Substitutions in a nanobody against an Aeromonas DUF2158 protein

The target was a DUF2158 domain-containing protein from Aeromonas.

Target sequence: MQDDVRFSVGHVVGLPSGGPNMVVSSIRGEAGDVTCVWFHTPESAELLERTFYAETLCLNYGEPAAGYPEVQLHPGQMVRLRSGGPDMTVEYVKDDGYSKRVSCIWFAHRNLAQTPSSAIFNQNTLVVVE

Starting nanobody, numbered sequentially along the chain: QVQLQESGGGLVQAGSSLRLACAATGSDEPLDVMGWYRQAPGKQRGMVAIITLKGITFYADSVKGRFTISRDNAKNTVYLQMNSLKPEDTATYYCHAVEYDFDSEEGSKDEYWGQGTQVTVSS

Modelled complex:
């Protein structure tokens, strides 16, 4: 029996069989291929990405069915992925009216690395760290 | 193809200043993020300073207050003003640039590195 669950960017999801918490970063097509992102471990701070058929995913308990309201982030804000991971700093926000994404920089803590990692994130996959 | 060319390195005495420049060619638009990294022998390459297209800057703690990054978008060039140089600033300095694809679903980036310019600070 097919669930009638609709996902939104920013929803925290998982596989029914278990595994990491992941956050929906994009949804493609009418049938909904769902791309998710998450961090592997705190030590490596490795960002992972995979696309799933929507039917393979379930919302984490407590997620709002309607999703999260859109946010506007600004350079210098400290953020974290809704699925967990390191604290990151918003690096660059493209102000073109189409992109809802920002770049963030972060450092792996374990090895005192002095070269940051960076990637693009949809703003709704992020939560501001107080 | 984006190419980065550094200039301005050299041998100076402690307390002196240098100004590095890095010109980017092969792009019709200014790059989203430009910056400077450095690597001393036997050490990991580390961030010195970065600057975004909108002028937001980030600095390593070790250089705050002594180094200033700036950019001239019309010349597609980034600068690093290095004041009060210390022997521990001795390193190869690399220009770095990032071009983000904010429009694709994948959200990819392209990174570019210069060949490096040597800065040597004698005591």
């Amino acid at each position: 029996m097919q669930d009638d669950v609709r996902f939104s960017v920013g929803h925290v999801v998982g596989l029914p069989s278990g595994g990491p918490n992941m956050v929906v970063s994009s949804i493609r097509g009418e049938a909904g291929d769902v791309t998710c992102v998450w961090f592997h471990t705190p030590e490596s701070a490795e960002l992972l990405e995979r696309t799933f058929y929507a039917e393979t995913l379930c919302l984490n308990y407590g997620e709002p069915a309607a999703g999260y309201p859109e946010v506007q982030l600004h350079p210098g804000q400290m953020v974290r992925l809704r699925s967990g991971g390191p604290d990151m700093t918003v690096e660059y926000v493209k102000d073109d009216g189409y992109s809802k994404r920002v770049s963030c920089i972060w450092f792996a803590h374990r090895n005192l690395a002095q070269t940051p990692s960076s990637a693009i994130f949809n703003q709704n996959t992020l939560v501001v760290v107080e | 193809q984006v190419q980065l060319q550094e200039s301005g390195g050299g041998l100076v005495q402690a307390g002196s200043s240098l100004r590095l420049a890095c010109a980017a060619t092969g792009s019709d638009e200014p790059l989203d993020v430009m910056g400077w990294y450095r690597q001393a022998p036997g050490k990991q390459r580390g961030m010195v300073a970065i600057i975004t297209l909108k002028g937001i800057t980030f600095y390593a703690d070790s250089v705050k207050g002594r180094f200033t990054i700036s950019r001239d978008n019309a010349k597609n060039t980034v600068y690093l003003q290095m004041n009060s140089l210390k022997p521990e600033d001795t390193a190869t300095y690399y220009c770095h640039a990032v071009e983000y694809d904010f429009d694709s679903e994948e959200g990819s980036k392209d990174e570019y590195w210069g060949q490096g310019t040597q800065v040597t600070v004698s005591s």

All structures and changes in binding described here were computed, not measured.

The first mutant changed the binder's Asp32 to His and Glu111 to Asp. Asp32, in CDR1, lay against target Tyr92, while Glu111, in CDR3, had no lasting target contact. Predicted affinity was essentially unchanged, and the starting sequence remained the working design. His32 still met target Tyr92 and Asp111 stayed unengaged.

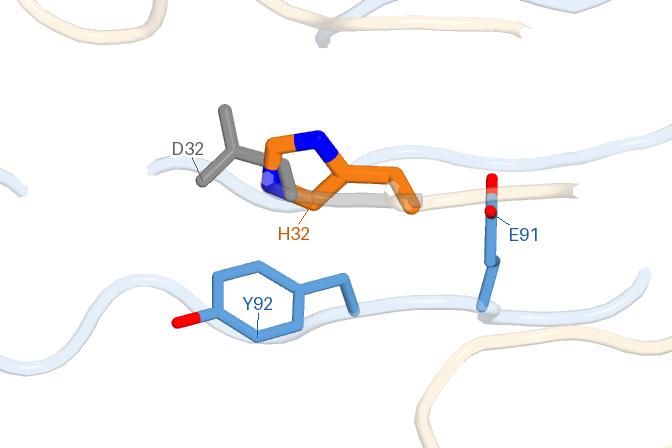
Asp32 to His, with the old side chain in gray, the new one in orange, and target Glu91 and Tyr92 in blue. Dashes in these pictures mark polar contacts in a single prediction; some don't hold up in repeat predictions, and the text doesn't count them.

The second mutant paired Asp32 to His with Glu106 to Asp. Glu106, in CDR3, grazed target Glu49 and Arg101. The calculation again showed no preference, and neither substitution was kept. His32 preserved the contact with target Tyr92, while the shorter Asp106 had no steady partner.

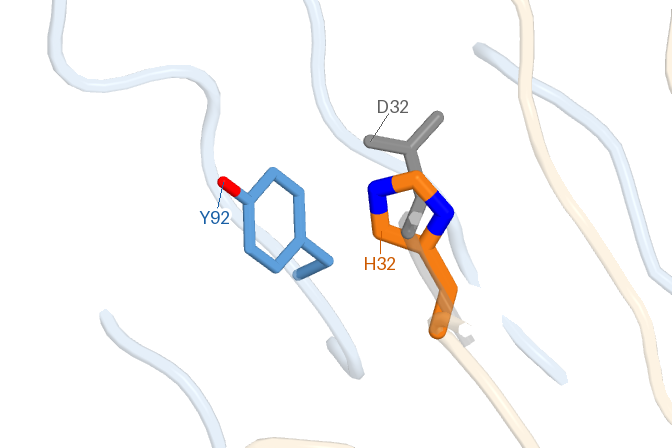
Asp32 to His beside target Tyr92.

Next came Glu106 to Ile and Lys109 to Arg, both in CDR3. Glu106 was peripheral, but Lys109 hydrogen-bonded to the backbone and side chain of target Ser118. The pair was strongly disfavored by the calculation, and no reliable complex emerged. The broader arginine may have fitted poorly at Ser118, although losing the acid near target Arg101 could also have mattered.

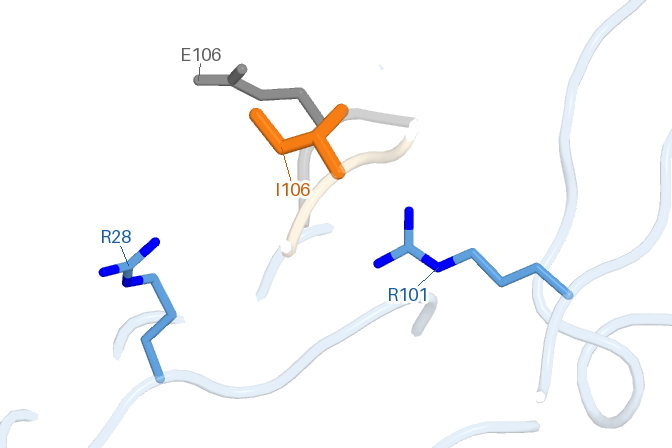
Glu106 to Ile with target Arg28 and Arg101.

Ile56 to Asn was combined with Phe102 to Asn. Ile56, in CDR2, rested on target Pro75, and Phe102, in CDR3, sat among target Tyr92, Lys94, Arg101, Val102 and Ile120. This mutant was predicted to bind far more weakly and could not be placed with confidence. Small polar amides probably could not replace the nonpolar packing, though the share of each substitution was unknown.

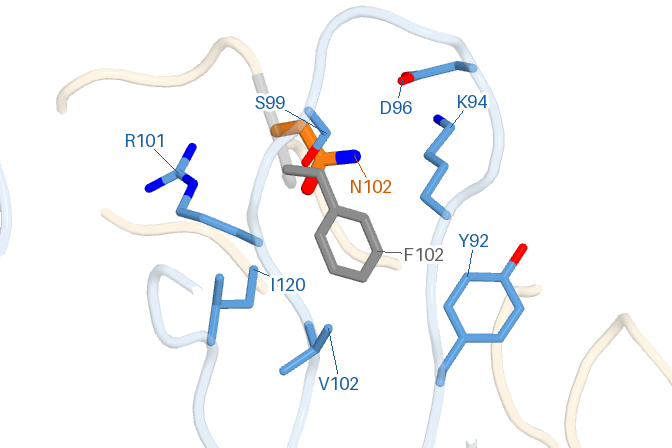
Phe102 to Asn, overlaid on the earlier design's pose, with target residues including Tyr92, Lys94, Arg101, Val102 and Ile120.

Another mutant carried Ile50 to Lys in CDR2 and Ser108 to Val in CDR3. Ile50 lightly touched target Glu91 and Ile105, and Ser108 brushed target Ile120. Predicted affinity fell sharply, leaving the binding arrangement uncertain. Lysine might have paired with Glu91, but confining its charge beside Ile105 may have cost more. The valine's effect was not separated.

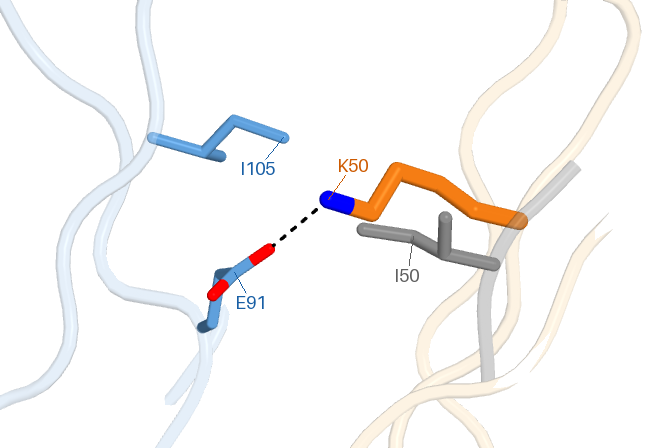
Ile50 to Lys with target Glu91 and Ile105.

Asp32 to His, beside target Tyr92, was then tried alone. It was about level by the score and was not kept. Histidine took over the contact with the tyrosine, apparently serving as well as aspartate in these surroundings.

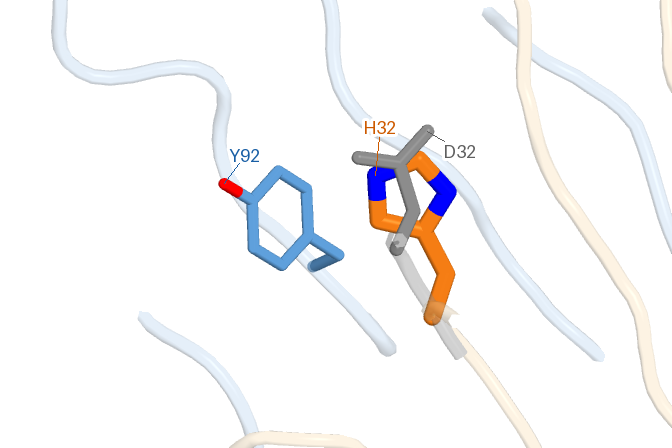
Asp32 to His next to target Tyr92.

Glu106 to Asp was also tried alone, shortening the side chain that skimmed target Glu49 and Arg101. It was expected to hurt binding. Asp106 retained only a faint touch on Glu49, so reduced reach toward Arg101 was a possible cause. The contacts did not explain why the same substitution had been tolerated alongside His32.

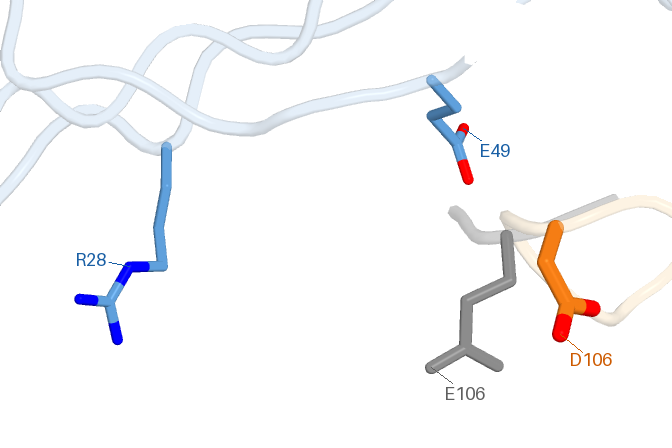
Glu106 to Asp with target Arg28 and Glu49.

In CDR1, Leu31 to Met was made together with Val33 to Arg. Leu31 had no persistent target contact, and Val33 lay against target Glu91. The mutant was predicted to bind more tightly and became the working design. Arg33 formed a salt bridge with target Glu91, packed against target Ile105 and hydrogen-bonded to target Ser118. The binder's framework Met47 also gained packing with target Leu112 and a backbone hydrogen bond to target Ala113, while binder Asp32 loosened from target Tyr92. Arginine seemed the likelier contributor, since it offered the acid a countercharge while Met31 remained unengaged, but neither substitution was tested alone.

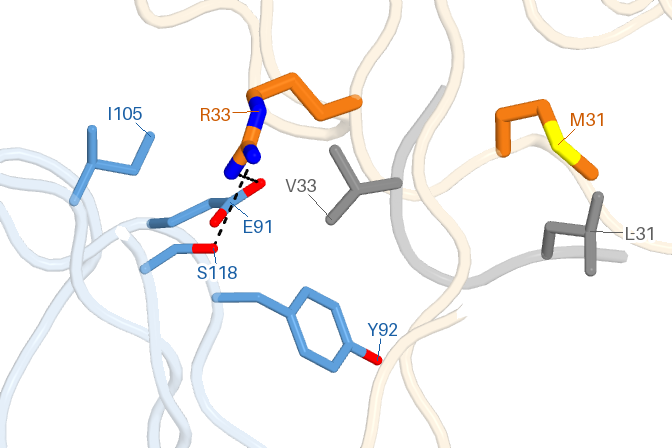
Val33 to Arg and Leu31 to Met with target Glu91, Tyr92, Ile105 and Ser118.

On this background, CDR2 received Leu53 to Pro and Phe58 to Tyr. Leu53 contacted target Tyr92, and Phe58 lay against target Thr89 and Phe107. The result was inferior by the score. Pro53 touched target Glu91 and Tyr92, while Tyr58 hydrogen-bonded to target Thr89 and met target Ile105 and Phe107. These contacts did not account for the decline. Proline may have strained the loop, or the new hydroxyl may have been costly to remove from water.

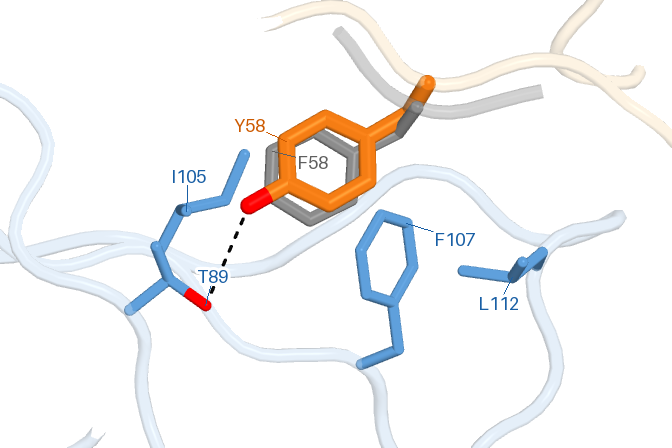
Phe58 to Tyr with target Thr89, Ile105, Phe107 and Leu112.

Phe58 to Leu was then paired with Asp103 to Tyr. Phe58 spanned target Thr89 and Phe107, whereas Asp103, in CDR3, only just reached target Lys94. Predicted affinity fell. Leu58 kept the contact with Phe107 but lost Thr89, and binder Met47 lost its packing with target Leu112. Tyr103 gained packing and hydrogen bonds with target Lys94 and Asp96, which perhaps did not make up for the missing ring at position 58.

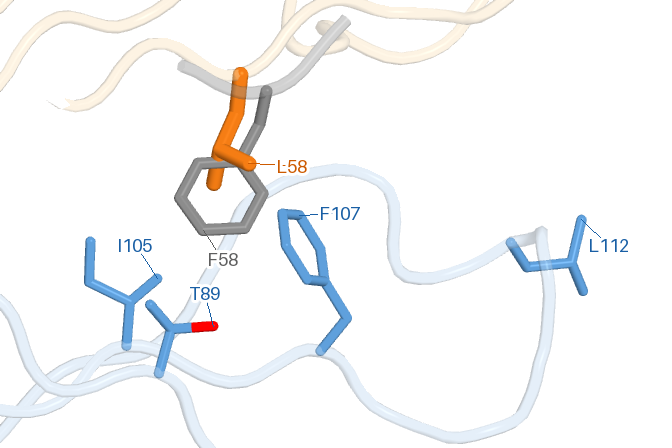
Phe58 to Leu with target Thr89, Ile105, Phe107 and Leu112.

The following mutant joined Thr52 to Lys with Phe102 to Met. Thr52, in CDR2, sat against target Glu91, and Phe102 occupied the site lined by target Tyr92, Val102, Ile120 and their neighbors. The substitutions were expected to hurt greatly, and no dependable bound structure was obtained. Lysine could have crowded and repelled binder Arg33 at Glu91, while flexible methionine lacked the flat face of a ring.

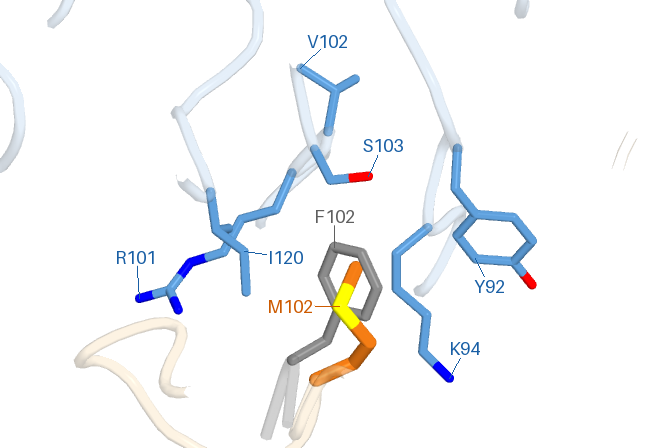
Phe102 to Met, overlaid on the earlier design's pose, with target Tyr92, Lys94, Arg101, Val102, Ser103 and Ile120.

Arg33 to Leu came with Tyr59 to Ile. Arg33 engaged target Glu91, Ile105 and Ser118, while Tyr59, in CDR2, made glancing contact with target Leu112. This mutant was far inferior by the score, and its placement on the target was unresolved. Leucine could supply neither the salt bridge nor the hydrogen bond, which was the likeliest cause, though a structural role for Tyr59 remained possible.

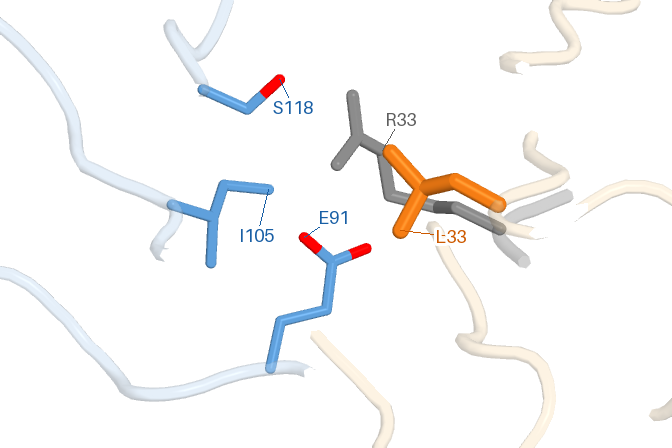
Arg33 to Leu with target Glu91, Ile105 and Ser118.

Leu53 to Met and Phe102 to Trp followed. Both original residues touched target Tyr92, and Phe102 also met target Lys94, Arg101, Val102, Ser103 and Ile120. Predicted binding held steady, and the working design stayed as it was. Both replacements preserved the packing, and Trp102 made a backbone hydrogen bond to target Arg101. The site appeared to accept a larger aromatic ring without clear benefit.

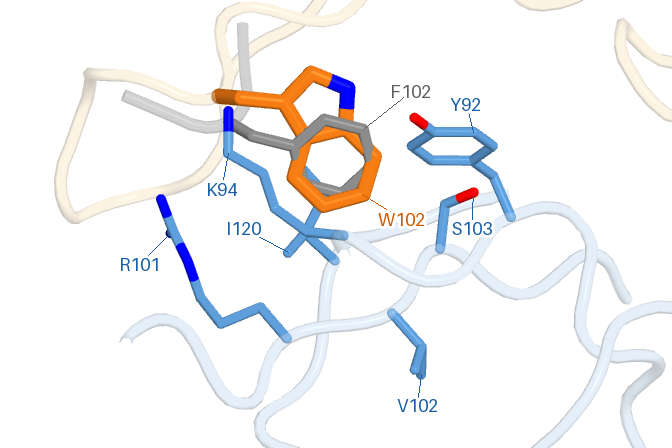
Phe102 to Trp with target Tyr92, Lys94, Arg101, Val102, Ser103 and Ile120.

Ser108 to Thr altered a CDR3 residue at the fringe of target Ile120. It was neutral in the calculation and was not carried forward. Threonine made the same marginal contact, suggesting that its extra methyl group found little to pack against.

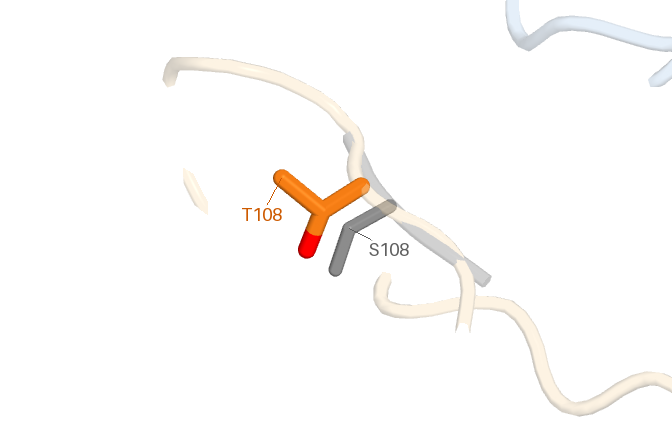
Ser108 to Thr, with no target residue near enough to be drawn.

Asp32 to His was tried again, now between Met31 and Arg33. Here Asp32 only grazed target Glu91. Predicted affinity rose, and the substitution entered the working design. His32 restored packing with target Tyr92, and binder Arg33 added packing against Glu91. Histidine may have helped here because it recovered a lost contact, whereas earlier it had merely replaced an existing one. Removing a negative charge near Glu91 could also have contributed.

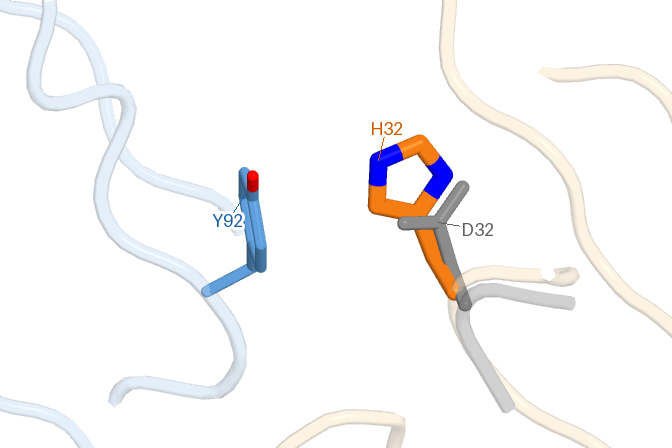
Asp32 to His with target Tyr92.

The best design overall carried Leu31 to Met, Asp32 to His and Val33 to Arg. It was predicted to bind far more tightly than the start, with a confidently modelled interface.

Final sequence: QVQLQESGGGLVQAGSSLRLACAATGSDEPMHRMGWYRQAPGKQRGMVAIITLKGITFYADSVKGRFTISRDNAKNTVYLQMNSLKPEDTATYYCHAVEYDFDSEEGSKDEYWGQGTQVTVSS

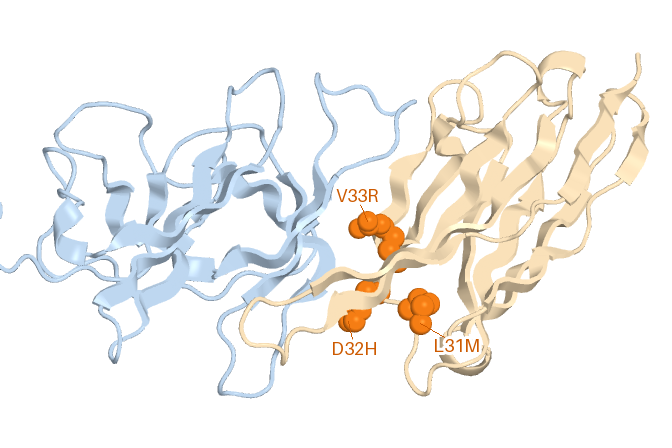
The whole final complex, with the target in pale blue, the binder in pale orange and side chains that differ from the start as orange spheres.

The predictions favored a binder that met target Glu91 with a long, positive side chain at position 33 and, with that arginine present, placed histidine at position 32 against target Tyr92. In CDR3, they favored an aromatic ring at position 102, either Phe or Trp, among target Tyr92, Val102 and Ile120. The best design also retained hydrogen bonds from binder Tyr100 to target Glu91 and Ser118, from binder Lys109 to target Ser118, and from the CDR3 backbone to target Arg101. Nonpolar packing came from binder Met47, Leu53, Ile56 and Phe58.

The substitutions to avoid were inferred mostly from pairs, so individual blame remained uncertain. Disfavored mutants had lost Arg33 or the ring at 102, or carried lysine at 50 or 52, proline at 53, asparagine at 56, or a replacement for Phe58, Glu106 or Lys109. Neither a positive charge merely near target Glu91 nor an added hydrogen bond was enough to ensure higher predicted affinity.